Designing a nanobody against a Lentisphaerota Hpt domain

This site poses a problem of mixed chemistry. Its helices and neighbouring loops present hydrophobic side chains alongside acidic and basic ones, so a binder has to cover nonpolar surface without burying charges unpaired. The target is an Hpt domain-containing protein from Lentisphaerota, possibly one domain of a longer chain, and the binder is a nanobody (VHH). All structures and binding changes here are computational predictions, not experimental observations.

Target sequence: MVGIFPFDRDIWGAEKEGVAMKAEIRQYIVEELELDDEETIVMLLDSYTESLNKNLELLRESLQAGNITEAVGVAHAMKGASANIGAQPFFEVCRAIELVLKSGDVATGKKLLGDLLAMHEAFLREAL

Starting nanobody: QVQLQESGGGLVQAGGSLRLSCAVSGSISSIAIMDWYRQAPGKQRELVASLVAGFITIYADSVKGRFTITRDNAKNTVYLQMNSLKPEDTAVYYCHALGDDPDNPGAAASYWGQGTQVTVSS

Predicted starting complex, target first:
């Protein structure tokens, strides 16, 4: 239905806060990527989850080390991965982190990382 | 480009309430963060509240529990509900947006409204 944010789309972030994210990703895979094979869907979800785990660790480490250039790059990569699989709330928060870091607001970036970590923890607990 | 128009300021007695509105137009899809800032005479502009990704909220300690930032997507409008107002809340309140810069890919763009005066009398 939508790729990465076609024109005229609501930009206030995800209205689906509190909706199971894996179900949203599953729906995107079926509807937008046109892949309805269960084995393929689970494989894509697992691959995204592993990428998310790795990149969140990198993002936390880079911000703790004060390596803002690296942190921006990691947030950018996470934004792209989230867009590609339809993980809208992760996409929006990663986009916000990237933007505040680029604007020099590291304190807000660290605060938003805390929110992203909480979202990730909830995501891991969701059923496939 | 993004345009922001604040409204809803005015004079209110201490203990009262006021709701500010910020109507958003233009390249709305580029926006990731909406903020309210305020500036009292002789003081630096300070962050009051942020709405990130439409659901994450951040508040200055001085307003926590009294102010609430919300949005109405149908109207492309962000609100600041201000309760239990104090004379110290007297300031010009500015709406601010942070988003992608359509003219400079990869850069952030910052947009400001013209401000709305809030005056809290004793």

Numbering runs sequentially along each chain, without an antibody scheme. Residues belong to the binder unless marked as the target's. Each candidate is compared with the parent sequence, the best design up to that point. In the starting model, CDR1 lies against target I11, R95 and A96, CDR2 against target V93, L112 and their neighbours, and CDR3 against target R95, L99, V100 and K102.

The first candidate combines S30D in CDR1, A53R and F55Q in CDR2, and D100G in CDR3, for a large predicted loss. In the parent, the S30 backbone hydrogen-bonds to target R95, A53 sits against target E92 and V93, F55 covers target P89, V93 and M119, and D100 forms a salt bridge with target R95. The candidate has no reliable modelled pose. Removing the acid and putting polar groups on a hydrophobic patch could both contribute.

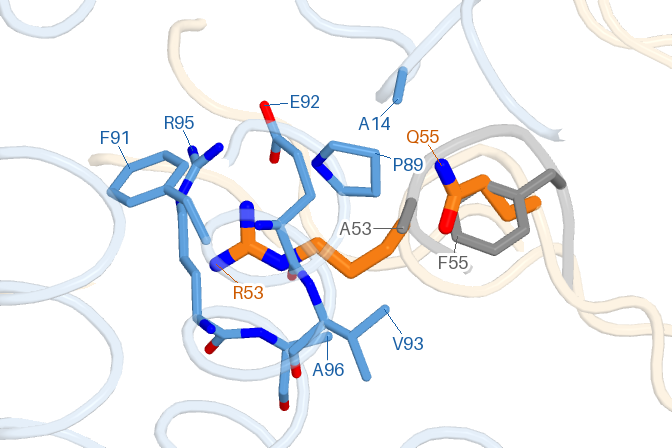
F55Q and A53R laid onto the parent's pose near target P89, E92 and V93, with old side chains gray, new ones orange and target residues blue. In every panel, a dashed line is a polar contact in that particular model; the text follows the consensus of the predictions, so the two can differ.

I28T in CDR1 with I58R in CDR2 is predicted to strengthen binding. Position 28 moves from target I11 to target I4. I58 only rests against target K111, whereas arginine keeps that contact, hydrogen-bonds to that residue's backbone and forms a salt bridge with target D115. These polar partners plausibly outweigh the hydrogen bonds that G54 and N73 lose to target W12, although neither edit is tested alone. Both enter the parent sequence.

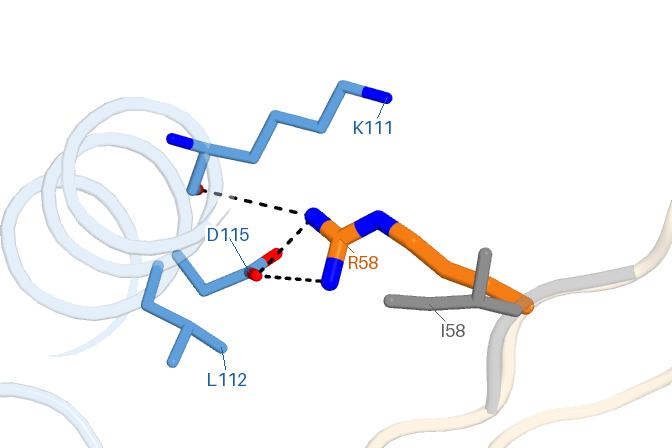
I58R beside target K111, L112 and D115, with the old binder superposed on the new pose.

Pairing F55T with D100E gives a predicted loss. The F55 ring lies across target W12, P89, V93 and M119, while threonine finds no stable contact, probably being too small to span that patch. The pose moves, the acid at 100 trades target R95 for target K79, and S30 loses its backbone hydrogen bond to target R95.

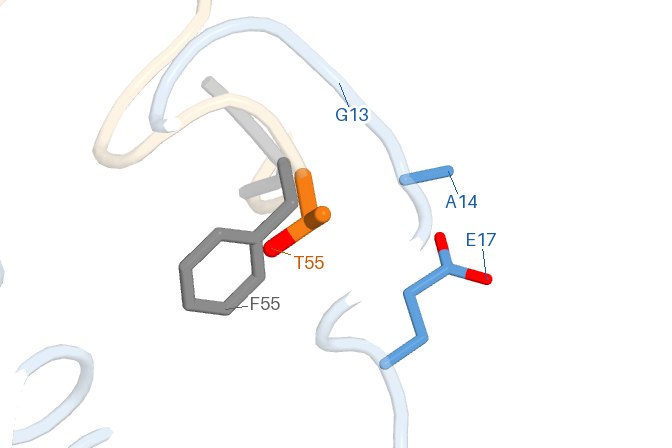
F55T near target G13, A14 and E17, with the old binder superposed on the new pose.

I31V in CDR1, together with F55W, G99K and D100A, is predicted to weaken binding greatly. In this parent, the I31 backbone bonds to target R95 and G99 grazes target L99. No dependable pose emerges for the candidate, so explanations are tentative: alanine cannot keep the salt bridge to target R95, lysine adds positive charge nearby, and tryptophan may overfill the space that phenylalanine occupies.

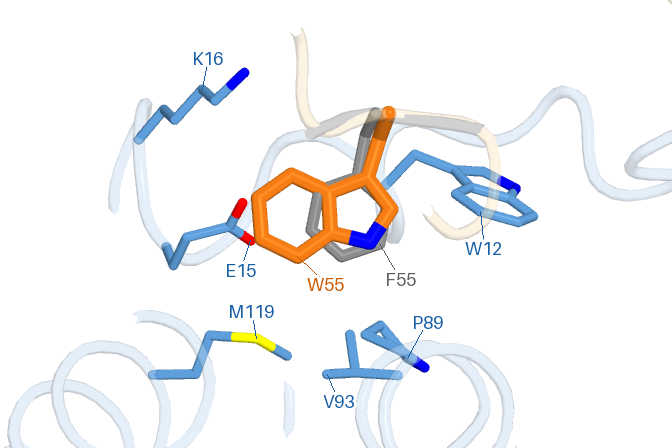
F55W laid onto the parent's pose among target W12, P89, V93 and M119.

With M34V in CDR1 and G106R in CDR3, the result is a predicted gain. M34 by now rests on target F5, which valine only brushes, and R106 gives up the backbone hydrogen bond that glycine makes to target K102. The edited residues' own contacts therefore do not explain the gain. CDR3 may settle differently, since the P105 backbone takes over the bond to target K102 and A108 meets target L99 as D100 leaves it. Both edits are carried forward.

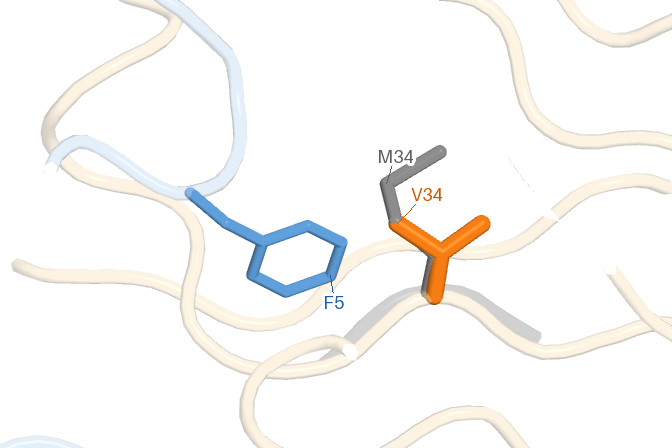
M34V beside target F5.

A32V in CDR1 and G99S in CDR3 bring a large predicted loss. Alanine sits against target A96, and valine extends to target R95 and L99 too, while serine stays as marginal to target L99 as glycine. The I31 backbone loses its hydrogen bond to target R95, suggesting that extra bulk at 32 displaces the loop.

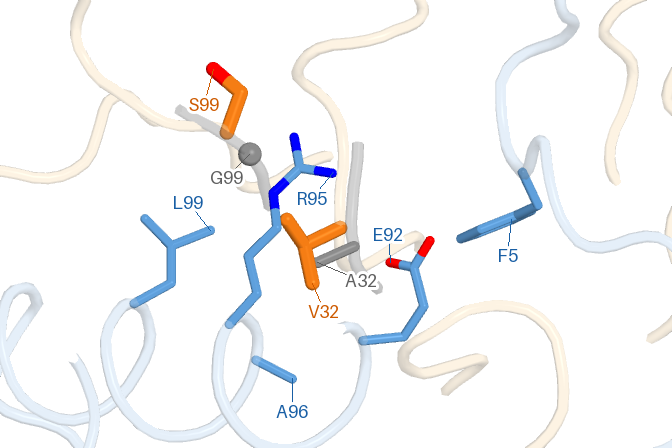
A32V and G99S near target R95, A96 and L99.

The combination of T28I, S30D, V34M and I56L is predicted to weaken binding. The restored I28 and M34 hold no lasting contact with target I4 or F5, though D30 keeps the backbone bond to target R95. In CDR2, leucine retains target V93 and D115 but misses target L112, which isoleucine reaches. The pose shifts and I31 also lets go of target R95, so the cost may be spread over both loops.

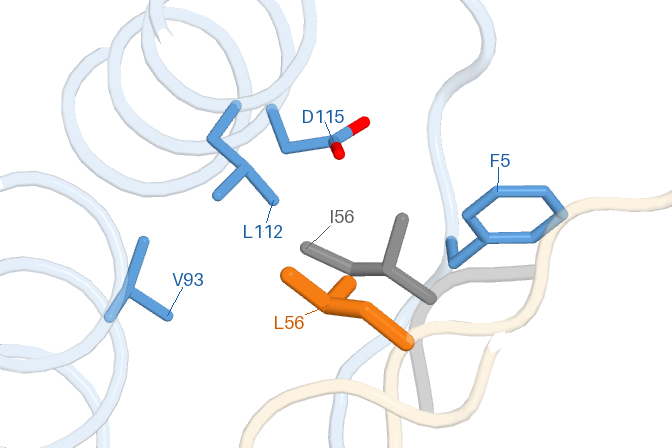
I56L among target V93, L112 and D115.

For A32N with the CDR2 edit L51R, the predicted loss is large. Asparagine spreads from target A96 to target R95 and L99 and hydrogen-bonds to target E92. Arginine keeps leucine's contact with target F5 and adds a salt bridge to target D10. Meanwhile I56 comes off target V93. The new polar bonds may not repay the crowding, or the cost of stripping water from these groups.

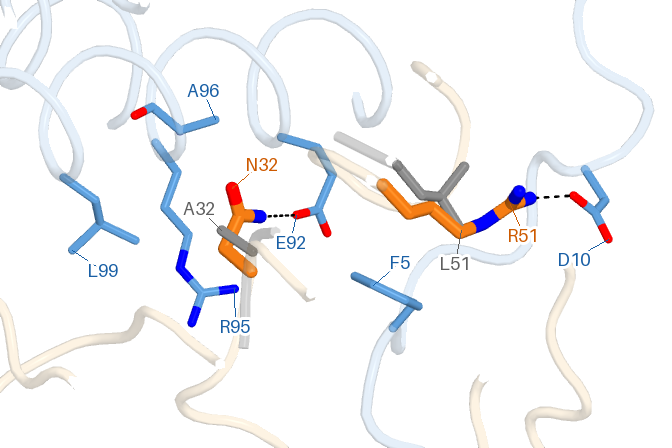
A32N and L51R near target F5, D10, E92 and A96.

I31Q plus R58Y is predicted to weaken binding sharply. Glutamine preserves the backbone bond to target R95, but tyrosine replaces none of arginine's contacts with target K111 and D115. The binder shifts, taking framework V24 and T28 off target I4, and L51 off target F5. Either edit could be driving that movement.

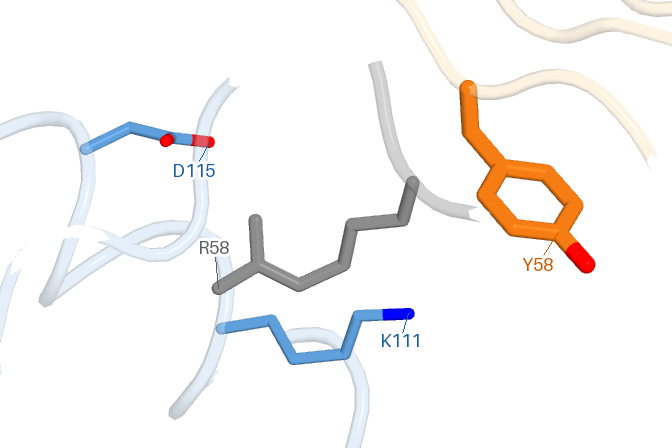
R58Y near target K111 and D115.

S30T and I31T, side by side in CDR1, produce a large predicted loss. Both parent residues bond to target R95 through their backbones, and neither threonine holds a steady contact. The pose again moves, shedding the same contacts with target I4 and F5. Since this also follows I31Q, a hydrophobic side chain at 31 may help shape the loop, even when its backbone makes the contact.

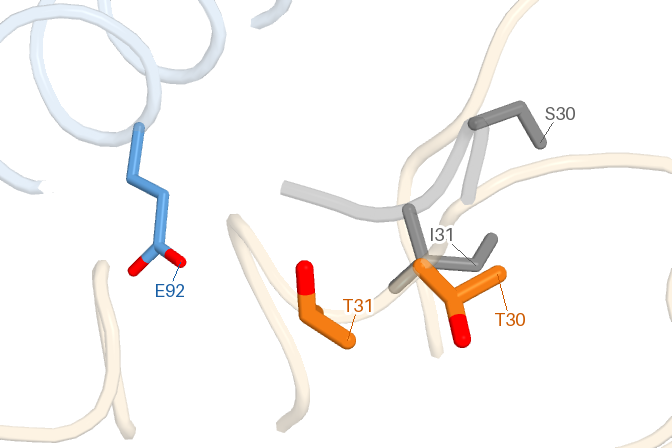
S30T and I31T near target E92, with the old binder superposed on the new pose.

S29A in CDR1 with A53N in CDR2 is predicted to weaken binding severely. The parent's S29 only skims target G3, P6 and R95, while A53 fits against target E92 and V93. The candidate cannot be placed with confidence, perhaps because an amide is too bulky or too polar for the alanine's spot.

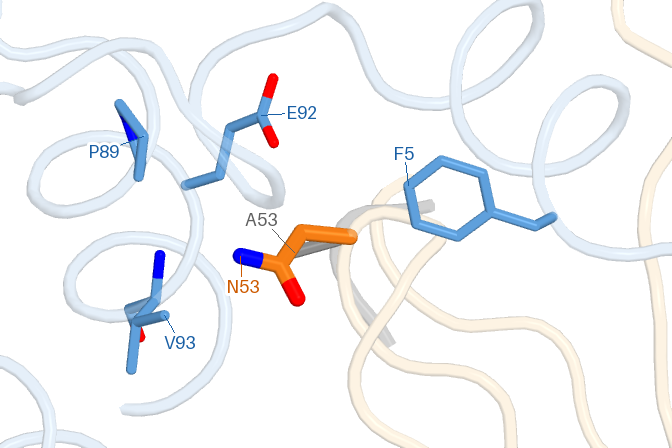
A53N near target P89, E92 and V93.

A large predicted loss follows from I31N and the CDR3 edit L98I. In the parent, I31 bonds to target R95 through its backbone and L98 nestles against target L99 and V100. The candidate's pose is uncertain. Another polar residue at 31 fits the earlier pattern, but moving the side-chain branch at 98 could also spoil the fit.

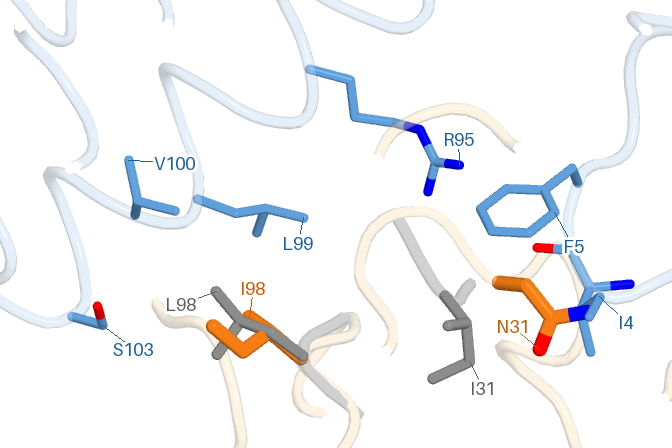
I31N and L98I laid onto the parent's pose near target R95, L99 and V100.

S29A with A53T yields a predicted loss. Position 29 stays peripheral, and threonine keeps alanine's contacts with target E92 and V93. However, I31 loses its bond to target R95, A32 leaves target A96, and framework N76 loses its hydrogen bond to the backbone of target I4. Because S29A also accompanies A53N, where the predicted loss is larger, threonine appears better tolerated than asparagine at 53.

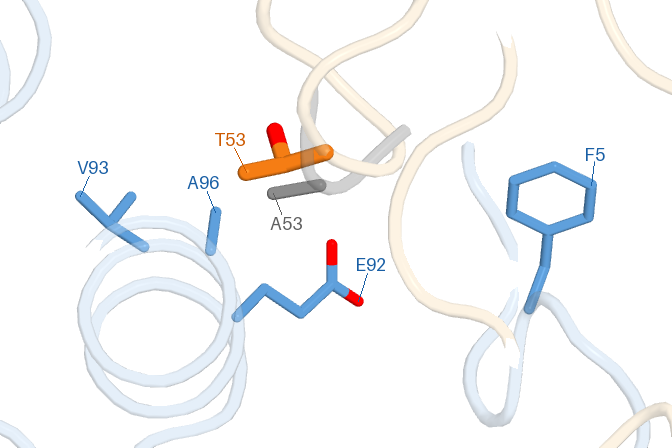
A53T near target E92, V93 and A96.

I56V with the CDR3 edit A107V is predicted to weaken binding substantially. One carbon shorter than isoleucine, V56 loses target V93 and scarcely reaches target L112 and D115. Position 107 remains at the fringe, near target K102. Contacts also lapse from S30, A32 and A53 to target R95, A96 and V93 respectively, suggesting that I56 helps seat its neighbours.

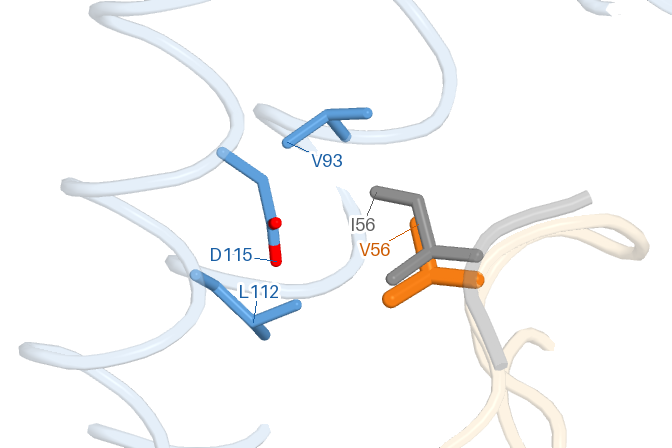
I56V among target V93, L112 and D115.

T28V and the CDR3 edit A108W lead to a large predicted loss. Valine keeps threonine's contact with target I4 and adds target G3. Tryptophan lies on target K102 and S103 instead of target L99, where alanine sits. The contacts offer no clear explanation, though trading a hydrophobic partner for polar ones may be costly.

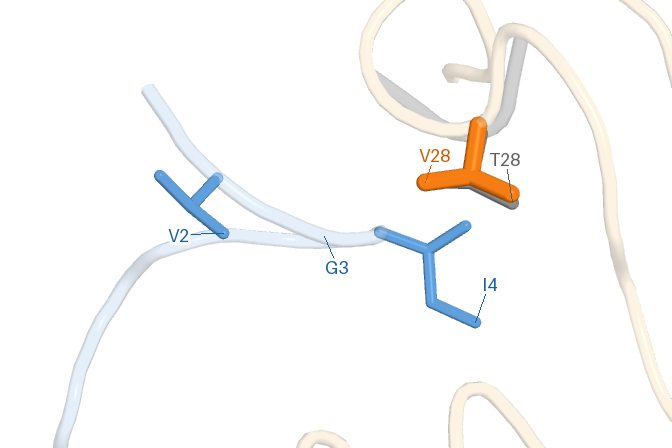
T28V beside target V2, G3 and I4.

Together, I31V, I33V, R58Y and D100E are predicted to strengthen binding. V31 keeps the backbone bond to target R95, while CDR1 position 33 goes from resting on target A96 to grazing target V100. Tyrosine replaces arginine's salt bridge to target D115 with a hydrogen bond, and lies on target K111 and L112. The longer glutamate keeps the salt bridge to target R95 and also reaches target L99, although F55 loses target P89. Added nonpolar contact with polar pairing preserved is a plausible reason, but no edit can take sole credit. I31V, R58Y and D100E each appear earlier among predicted losses, so the accompanying edits matter. All four are kept.

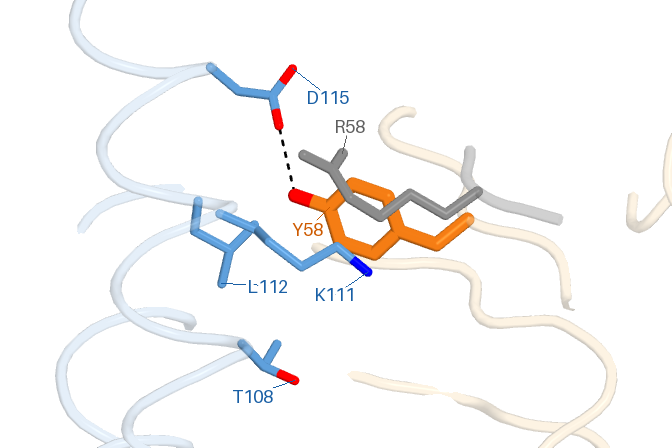
R58Y among target T108, K111, L112 and D115.

That candidate is the best overall, with a confidently modelled interface and a large predicted gain over the start. It carries I28T, I31V, I33V, M34V, I58Y, D100E and G106R.

Final nanobody: QVQLQESGGGLVQAGGSLRLSCAVSGSTSSVAVVDWYRQAPGKQRELVASLVAGFITYYADSVKGRFTITRDNAKNTVYLQMNSLKPEDTAVYYCHALGEDPDNPRAAASYWGQGTQVTVSS

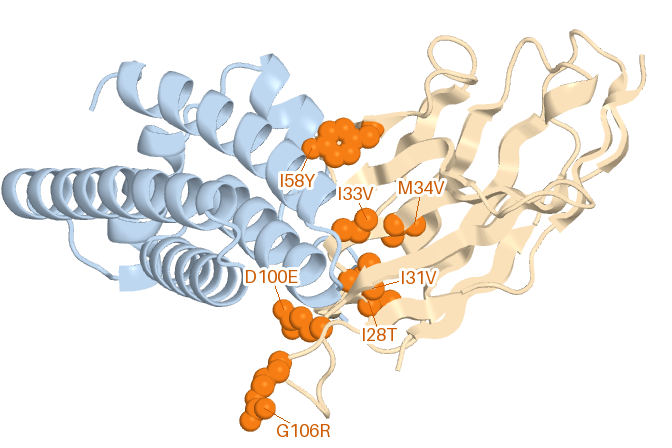
The final complex, with the target pale blue, the binder pale orange and side chains that differ from the start as orange spheres.

The predictions favor a binder that holds target R95 from two directions, with the backbone of CDR1 positions 29 to 31 and an acid at 100. They favor isoleucine or valine at 31, alanine at 32 and 53, and phenylalanine at 55 over target W12, V93 and M119. Isoleucine at 56 suits target V93 and L112, and position 58 does best with a long hydrogen-bond donor, tyrosine or arginine, that reaches target D115. L98 and A108 cover target L99, while T28, V34, L51 and nearby framework residues hold target I4 and F5.

Since every candidate carries several edits, the cautions are provisional. The predictions argue against polar side chains at 31, extra bulk at 32, 53 or 108, replacing F55 or I56, and removing the charge at 100. Added contacts often accompany a predicted loss, so they are most promising when the existing hold on target R95 and the hydrophobic patches survives.